Side-chain requirements for an antibody Fv against a THUMP domain

The target is the THUMP domain of the tRNA sulfurtransferase from Shewanella putrefaciens: QAFGERLACIPGIAHVVQVDEYSFESVDDIYQQALPVYRDQIAGKTFCVRVKRTGDHDFNSIDVERYVGGGLNQFTDAIGVRLKNPDVTVNLEIDRDKLYMVTKR

The starting binder is an antibody Fv: VH: QITLKESGPTLVKPTQTLTLTCTFSGFSLSSFGWGVSWIRQPPGKALEWLASIEFNDEKYNNPSLKSRLTVTKDTSKNQVVLTMTNMDPVDTATYYCARAILFGNQIYFFDIWGQGTLVTVSS VL: DIQMTQSPSSLSTSVGDRVTITCRASQDIEDRLAWYQQKPGKAPKLLIYAADKLDSGVASRFSGSGSGTDFTFTISSLQPEDVATYFCQQGLSFPLTFGQGTKLEIK

Modelled complex:
């Protein structure tokens, strides 16, 4: 579930993106929260998971990319993972115990 | 600590079936993005990938050996089993199991290897 | 099948020297290349994945570069403990295939 939200304005255009904040306790929680955000976006498309991580964790960025990528590939209608030039990039920003995802463009 | 260990017979006669078990700890093959693969290395020769089994039950065999290989898993025991039929002296090699990391279902590299077991096929 | 060809097959050089090993894929494999070190009687050890990314705990003297079909592995300053066979592996498509290896020795 989202734990707060932020809006960003792109200079020179009235283009606002919504970034939602989520809490998590595990890499599985990160996956469970990413699934509804990205399910429809990656259907019929290739994707990759990209993680930006700040803070100390018992996991690293590749652990999250592996786990979330595996789950999304298995439980959505995505074509598959493509690390170079995917149709969709699943961006996960992790800062300590919070996850940030763009949910609306 | 992540470990994998191969077990099974070290001497096999031609035409017999080889069964090797990979027992691993420190990760679960039910967790997303992991696989276990079998790779062999004849003495002094290149590594040859044999078979893989993935967290999502997908299985892949080397086409050059396809009808001879069966790979199965028992996630509750943290084991993967390779069966290879009709062994021949040219199959003499060190057999490794290794953990494969996947990004979805596309990319394999092997981050942790077992110590290997030498299997000799001889009369 | 994607063939992986390494060069040279063996190399003898001095401690402190720069070592360069190449790997060529028979088809475009993007950056899906790993480099392994194997010491005698031991299992392979992953050094580099995705062509240029060091595995955790790997010394910074090891590096990789390249994409497509041509890849390079470098040891910037050879150390005595680096005596081993090095090989590349493509991870793009099944069957997964390895280079034949490069045996590195110290003069």
């Amino acid at each position: 579930q989202a734990f707060g939200e932020r809006l960003a304005c792109i200079p020179g255009i009235a283009h606002v993106v919504q970034v939602d904040e989520y809490s998590f306790e595990s890499v599985d929680d990160i996956y469970q929260q990413a699934l509804p955000v990205y399910r429809d976006q990656i259907a019929g498309k290739t994707f990759c998971v990209r993680v930006k991580r700040t803070g100390d964790h018992d996991f690293n960025s590749i652990d999250v990319e592996r786990y979330v990528g595996g789950g999304l590939n298995q439980f959505t209608d995505a074509i598959g993972v493509r690390l170079k030039n995917p149709d969709v990039t699943v961006n996960l920003e992790i800062d300590r115990d919070k996850l940030y995802m763009v949910t609306k463009r | 600590q992540i470990t994998l260990k191969e077990s099974g017979p070290t001497l096999v006669k031609p035409t017999q079936t080889l069964t090797l078990t990979c027992t691993f700890s420190g990760f679960s093959l039910s967790s997303f993005g992991w696989g276990v693969s079998w790779i062999r290395q004849p003495p002094g020769k290149a590594l040859e990938w044999l078979a893989s089994i993935e967290f999502n039950d997908e299985k892949y065999n080397n086409p050059s050996l396809k009808s001879r290989l069966t790979v199965t898993k028992d996630t509750s025991k943290n084991q993967v089993v390779l069966t290879m039929t009709n062994m021949d002296p040219v199959d003499t090699a060190t057999y490794y199991c290794a953990r494969a990391i996947l990004f979805g279902n596309q990319i394999y590299f092997f981050d942790i290897w077992g110590q290997g077991t030498l299997v000799t096929v001889s009369s | 099948d994607i063939q992986m060809t390494q060069s040279p097959s063996s190399l003898s050089t001095s401690v402190g020297d720069r070592v360069t090993i190449t790997c060529r894929a028979s088809q475009d494999i993007e950056d899906r290349l790993a480099w392994y070190q194997q010491k005698p009687g031991k299992a392979p050890k992953l050094l580099i994945y995705a062509a240029d990314k060091l595995d955790s705990g790997v010394a910074s003297r090891f590096s990789g570069s390249g994409s497509g079909t041509d890849f390079t592995f470098t040891i910037s300053s050879l150390q005595p403990e680096d005596v081993a066979t090095y090989f590349c592996q493509q991870g793009l498509s099944f069957p997964l295939t390895f280079g034949q290896g490069t045996k590195l020795e110290i003069k």

Heavy- and light-chain residues carry the prefixes H: and L:, target residues carry none, and numbering is sequential along each chain. All structures and binding effects described here are predicted by computation, not observed in experiments.

The site has a helical part (Y31, I62, E65, R66, Y67, G70, G71, N73, Q74 and F75) and a loop (V81, R82, L83 and K84). In the starting design, CDR-H1 and CDR-H2 lie against the helical part, CDR-H3 spans helix and loop, and the framework residue L:Y49 rests on I62. Each trial is compared with the baseline, the best design up to that point.

Trial 1, H:W34L+H:F55W, is predicted to improve binding and becomes the baseline. In CDR-H1, the smaller leucine keeps the contact with R66. In CDR-H2, the phenylalanine lies against G70, whereas the tryptophan, whose ring carries an NH donor, hydrogen-bonds to Q74. H:S31 also gains a hydrogen bond to R66, although the positive H:R99 now sits near that same arginine. The benefit cannot be assigned to either edit alone.

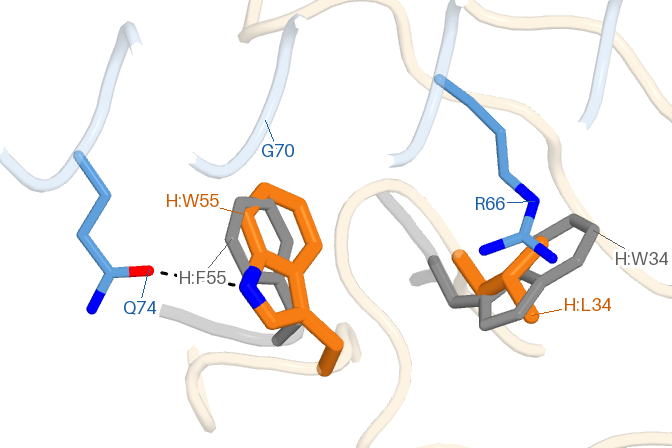
H:W34L+H:F55W with R66, G70 and Q74, showing old side chains in gray, new ones in orange and target residues in blue. Dashes in these pictures mark polar contacts in a single prediction; only those that persist from model to model count as bonds in the text.

Trial 2, H:L102Q+L:Y49K, is predicted to impair binding severely, and the baseline stands. Beforehand, H:L102 in CDR-H3 only grazes R66, while L:Y49 covers I62; afterwards, the Fv cannot be placed reliably on the target. Putting a charge where an aromatic ring meets a hydrophobic side chain is a plausible cause, but the two edits are not separated.

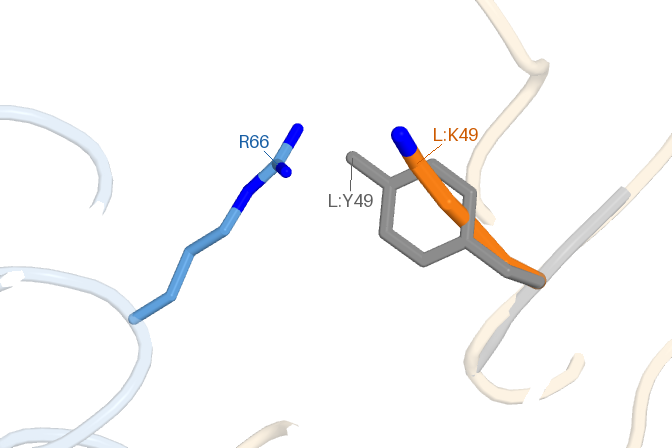
L:Y49K and R66, with the old binder superimposed on the new pose.

In trial 3, H:F32G is predicted to impair binding greatly and is dropped. This CDR-H1 phenylalanine nestles among Y31, Y67, G70, G71 and F75, and its backbone hydrogen-bonds to R66. With glycine, no dependable binding geometry emerges. The target's glycines probably leave a hollow between aromatic side chains, which a ring fills and another glycine cannot.

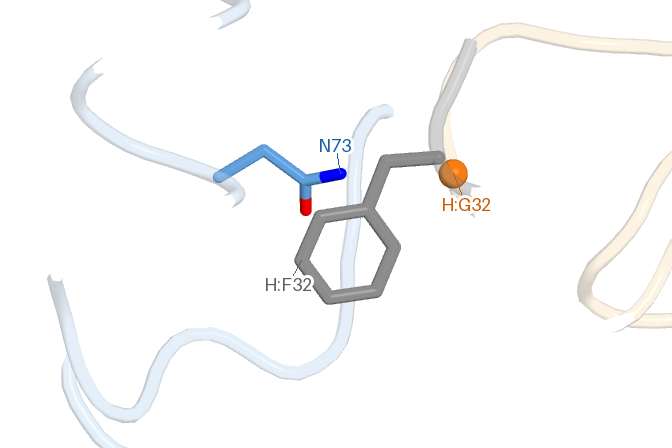
H:F32G and N73, with the old binder overlaid on the new pose.

Trial 4 combines H:Q106G+H:Y108H in CDR-H3 and is predicted to impair binding sharply, so neither edit is kept. H:Q106 gives up its packing against V81, and H:Y108 has no persistent contact to lose; both replacements merely brush L83. The Fv shifts, with H:F103 leaving I62 and E65 for V81 and H:N105 bonding to R50. An altered loop shape may be responsible, since glycine allows the backbone more freedom.

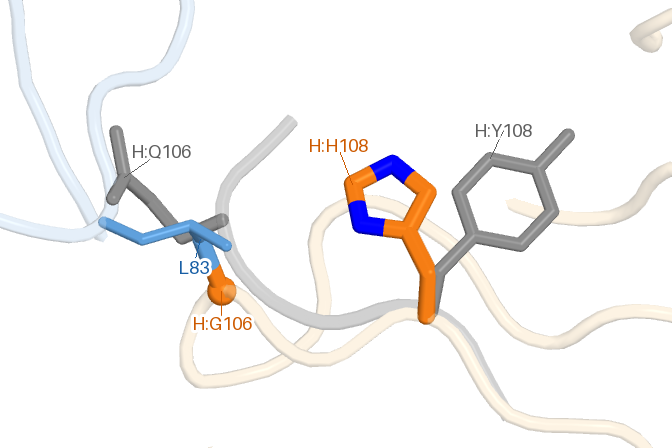
H:Q106G+H:Y108H and L83, with the old binder aligned to the new pose.

Trial 5, L:K53Y in CDR-L2, is predicted to improve binding and is carried forward. The lysine has no stable partner, and the tyrosine only skims L83 and K84. Elsewhere, hydrogen bonds appear between the L:A50 backbone and K84 and between H:N56 and Q74, while L:R32 approaches the like-charged R82. Removing a positive charge may let CDR-L2 settle against this basic loop.

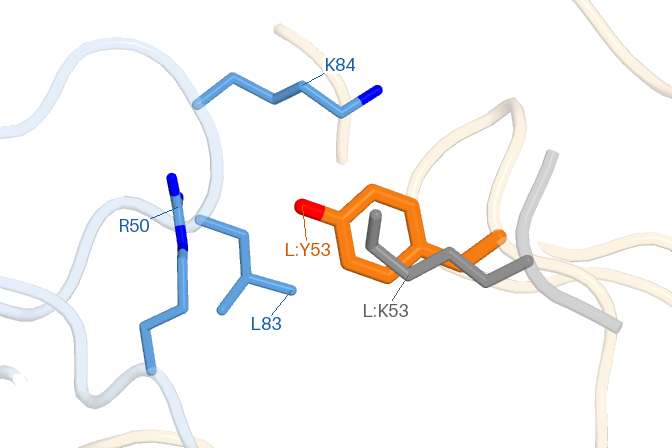
L:K53Y with target residues R50, L83 and K84.

H:L102S, in trial 6, is predicted to leave binding about the same and is not adopted. Serine, like leucine, makes only glancing contact with R66. H:Q106 gains contact with G80 and V81, and L:Y53 bonds to R50, without net benefit. The leucine's hydrophobic bulk appears dispensable.

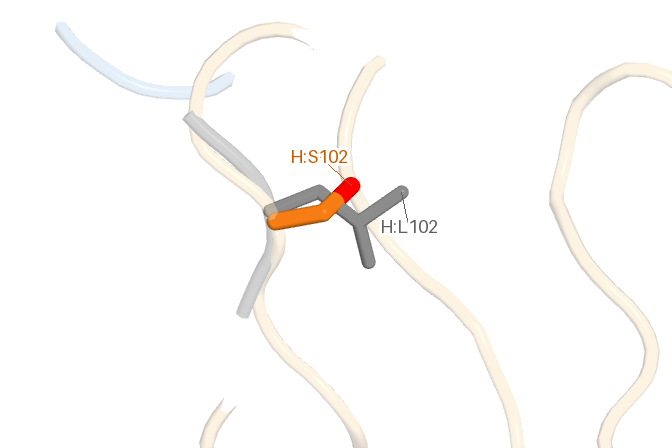
H:L102S, with no target residue near enough to draw.

At the same position, H:L102N in trial 7 is predicted to impair binding and is set aside. The asparagine holds no lasting contact with the target. Although H:F32 gains contact with G70, H:F103 loses E65 and L:E30 loses a salt bridge to R82. Because serine is tolerated, polarity alone is an unlikely cause; asparagine may instead favor a different local conformation.

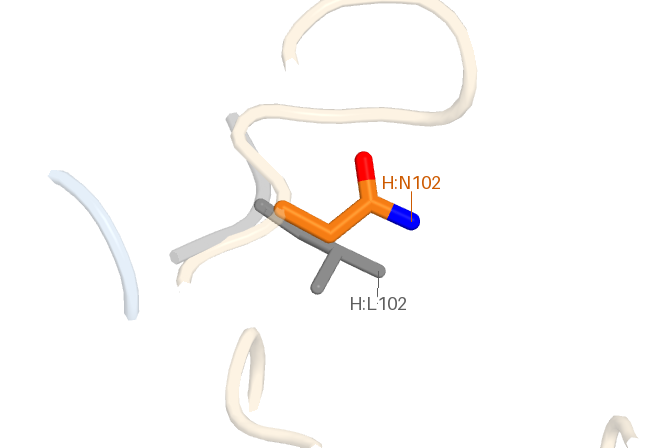
H:L102N, with no target residue within drawing range.

Trial 8, L:Y53D, is predicted to improve binding slightly and gives the new baseline. The tyrosine's faint contacts with L83 and K84 disappear, and aspartate forms no steady ones, so direct contacts do not explain the gain. The order at this position, from lysine through tyrosine to aspartate, suggests a longer-range electrostatic preference near the target's R50 and K84.

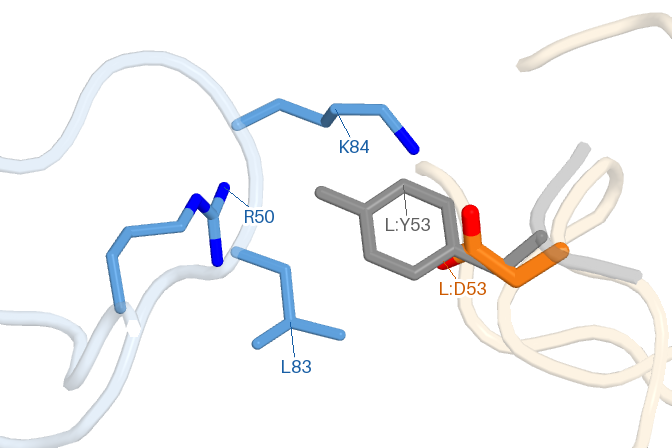
L:Y53D with target residues R50, L83 and K84.

The pair H:F32L+H:I107W in trial 9 is predicted to impair binding heavily and is discarded. Leucine retains Y67 and the backbone bond to R66 but loses Y31, G71 and F75. In CDR-H3, tryptophan fails to keep the isoleucine's contact with L83. CDR-H2 also loses contacts with Q74 and F75. Both edits remove hydrophobic packing, and this trial alone cannot apportion the cost.

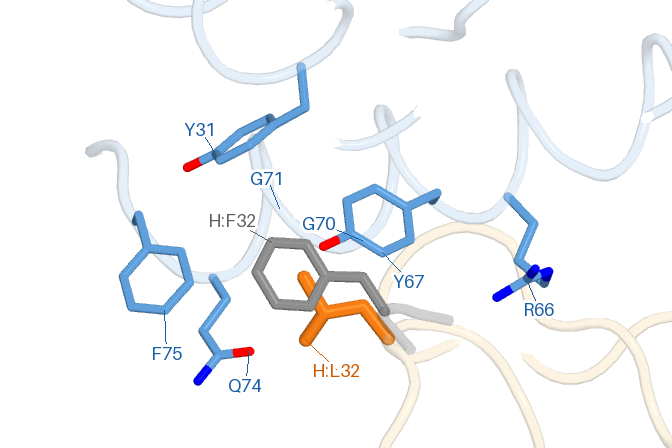
H:F32L with Y31, R66, Y67, G70, G71, Q74 and F75.

Trial 10 introduces H:S31D in CDR-H1, which is predicted to impair binding, so serine stays. Both side chains lie against Y67, but only serine hydrogen-bonds to R66. Aspartate forms no salt bridge in its place, and H:F103 loses L83, though CDR-H3 gains bonds to N73 and the V81 backbone. The geometry of the small hydroxyl seems to matter more here than a complementary charge.

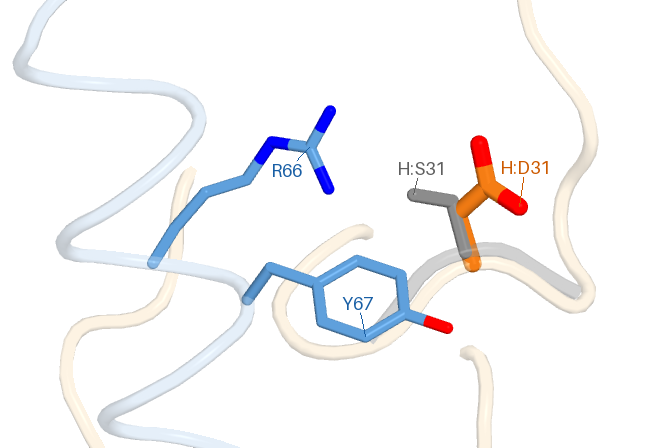
H:S31D with target residues R66 and Y67.

In trial 11, H:F103L is predicted to impair binding by a wide margin and is not retained. The CDR-H3 phenylalanine reaches across I62, E65, R66 and L83, whereas leucine meets only E65 and R66. CDR-H2 also loses its contact with F75 and the H:N56 bond to Q74. The broad ring appears to bridge the helix and the loop in a way that a shorter, branched side chain cannot.

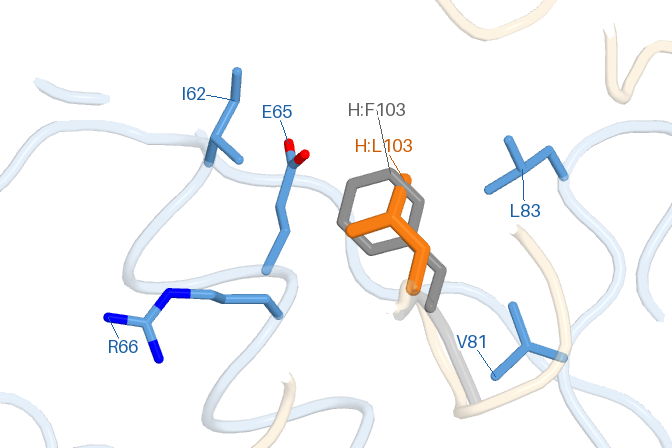
H:F103L with I62, E65, R66, V81 and L83.

Trial 12, L:D31E in CDR-L1, is predicted to have little effect on binding, leaving the baseline in place. Aspartate rests against K84; the longer glutamate reaches L83 and hydrogen-bonds to the K84 backbone. CDR-H3 gains contacts with V81 while H:W55 loses F75. With the charge preserved, one arrangement seems about as good as the other.

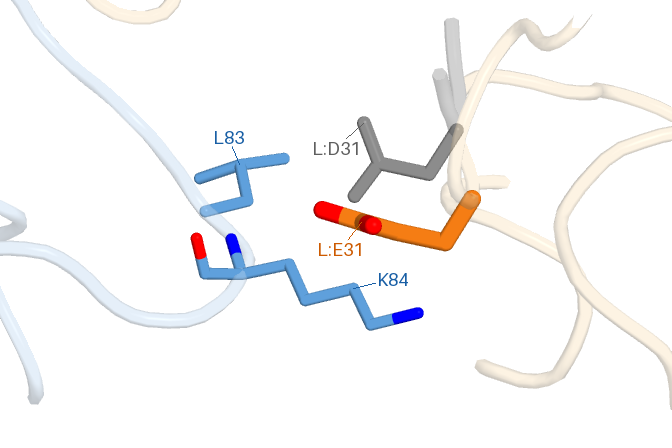
L:D31E with target residues L83 and K84.

Made alone in trial 13, H:F32L is predicted to impair binding severely, and phenylalanine remains. Leucine keeps Y31, Y67 and the backbone bond to R66 but misses G71 and F75. H:W55 exchanges its packing against Q74 and F75 for a hydrogen bond to Q74, and H:N56 loses its own. This edit therefore suffices for a large loss without H:I107W, suggesting that the hollow needs the ring's size and shape as well as its hydrophobicity.

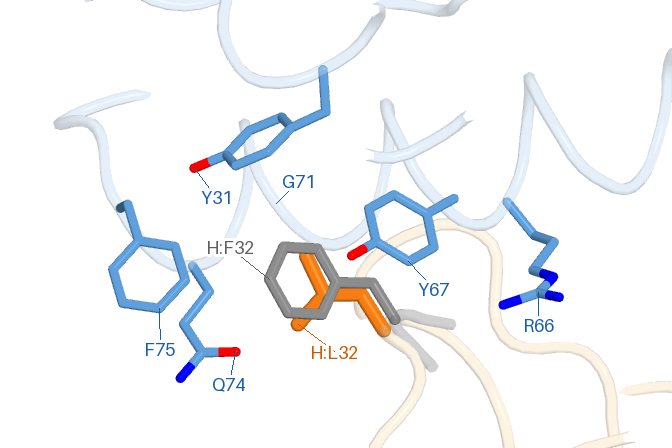
H:F32L with Y31, R66, Y67, G71, Q74 and F75.

With L:R32W in trial 14, binding is predicted to be essentially unchanged, and the baseline holds. The CDR-L1 arginine hydrogen-bonds to the V81 backbone but lies near the positive R82. Tryptophan does neither and leans on L83, while H:F103 loses L83 and L:D31 loses K84. Relief from repulsion and the new packing may roughly offset these losses.

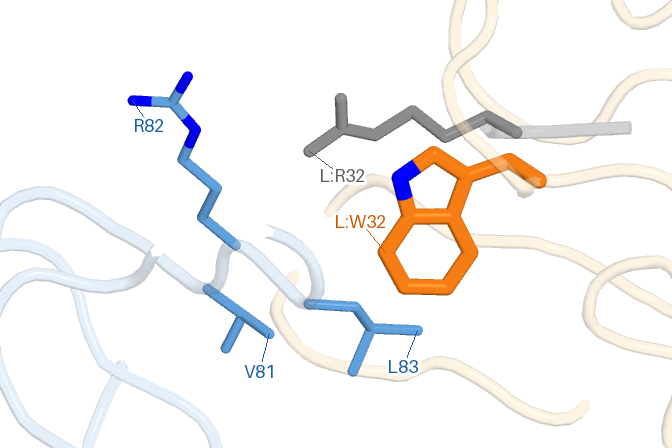
L:R32W with target residues V81, R82 and L83.

Trial 15, H:L102E+L:R32E, is predicted neither to improve nor to impair binding appreciably and is not carried forward. H:E102 grazes R66 much as leucine does. L:E32 sheds both the bond to V81 and the like-charge pairing with R82, and finds no steady partner. Neither glutamate forms a salt bridge, which illustrates that adding acids near a basic surface need not help.

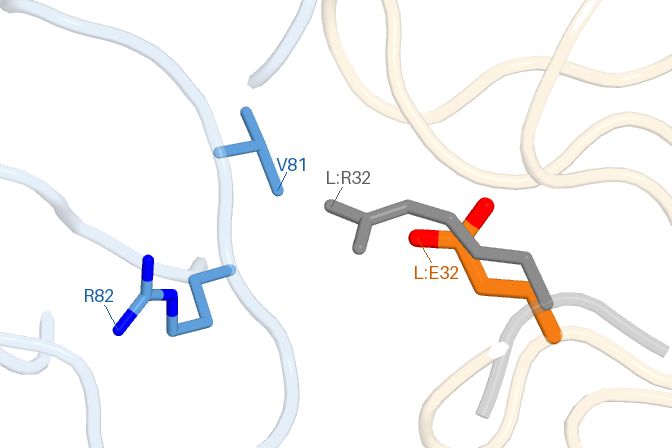
L:R32E with target residues V81 and R82.

In trial 16, H:L34D+L:E30K is predicted to impair binding drastically and is rejected. In the baseline, H:L34 lies against R66 and L:E30, in CDR-L1, forms a salt bridge with R82; the variant's position on the target is uncertain. Lysine would turn that attraction into repulsion, and aspartate may be costly to bury where leucine fits. Either edit or both could be responsible.

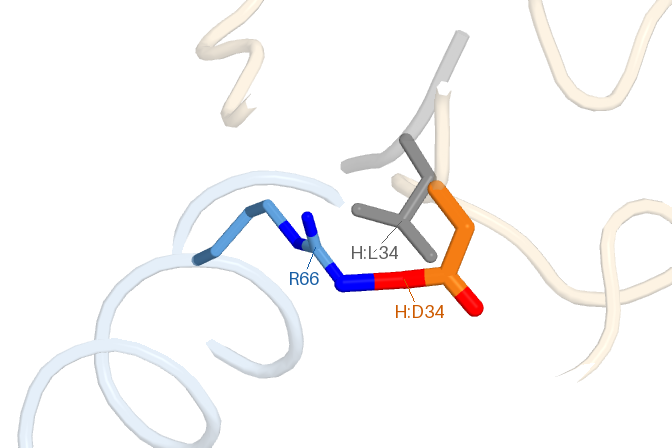
H:L34D with target residue R66.

L:D52G, in trial 17, is predicted to impair binding greatly, so the aspartate is kept. This CDR-L2 residue forms a salt bridge with K84, and glycine offers no contact in return. The change extends to CDR-H2, where H:W55 trades its packing against Q74 and F75 for a hydrogen bond and H:N56 releases Q74. The salt bridge may thus help to orient the whole Fv.

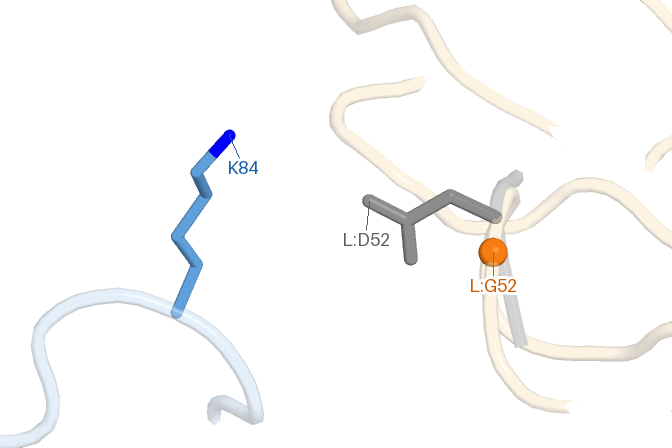
L:D52G with target residue K84.

Trial 18, L:L92Y in CDR-L3, is predicted to make no real difference to binding and is not adopted. Neither side chain engages the target consistently. H:N105 gains contacts with G80 and the V81 backbone while H:W55 loses F75, but the edited position itself appears to lie outside the interface.

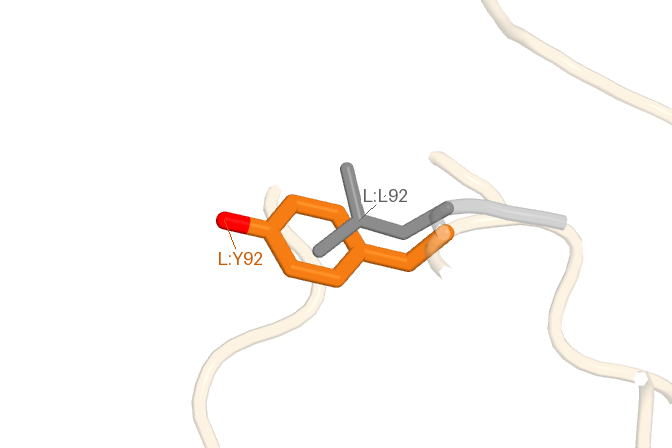
L:L92Y, with no target residue close enough to show.

The best design of the series is the baseline set in trial 8. It differs from the start by H:W34L+H:F55W+L:K53D and is predicted to bind far better, with a confidently modelled interface: VH: QITLKESGPTLVKPTQTLTLTCTFSGFSLSSFGLGVSWIRQPPGKALEWLASIEWNDEKYNNPSLKSRLTVTKDTSKNQVVLTMTNMDPVDTATYYCARAILFGNQIYFFDIWGQGTLVTVSS VL: DIQMTQSPSSLSTSVGDRVTITCRASQDIEDRLAWYQQKPGKAPKLLIYAADDLDSGVASRFSGSGSGTDFTFTISSLQPEDVATYFCQQGLSFPLTFGQGTKLEIK

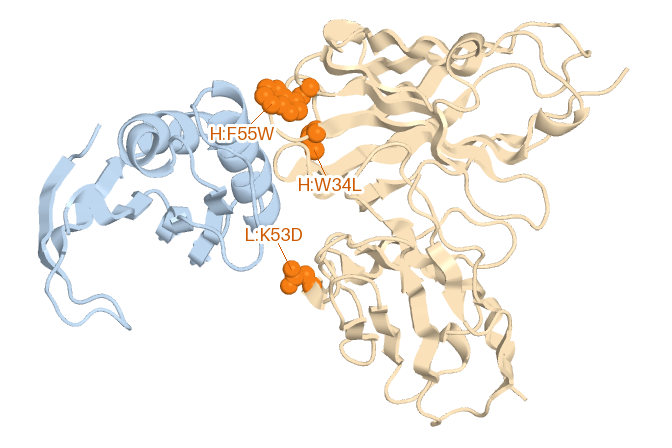
The whole final complex, with the target in pale blue, the binder in pale orange and side chains that differ from the start as orange spheres.

Against this target, the predictions favor a binder anchored by aromatic rings. Phenylalanine at H:32 fits among Y31, Y67, G71 and F75, and phenylalanine at H:103 links I62, E65 and R66 to L83; leucine is a poor substitute at either. Around these anchors, they favor serine at H:31 to hydrogen-bond with R66, and leucine at H:34 together with tryptophan at H:55, a benefit seen only as a pair. H:W55 and H:N56 engage Q74, and several of the poorest variants loosen that hold.

Along the target's basic loop, the predictions favor well-placed acids: aspartate at L:52 for the salt bridge to K84 and, on less direct evidence, glutamate at L:30 opposite R82. At L:53, tyrosine is preferred to lysine, and aspartate slightly more so. L:31, L:32 and L:92 tolerate the replacements tried without gain, and H:102 accepts serine but not asparagine. The changes to avoid are shrinking either phenylalanine, removing the L:52 acid, and placing aspartate at H:31 or lysine at L:53. Edits at H:106, H:107, H:108 and L:49 also call for caution, although each appears only in a pair and its individual cost is unknown.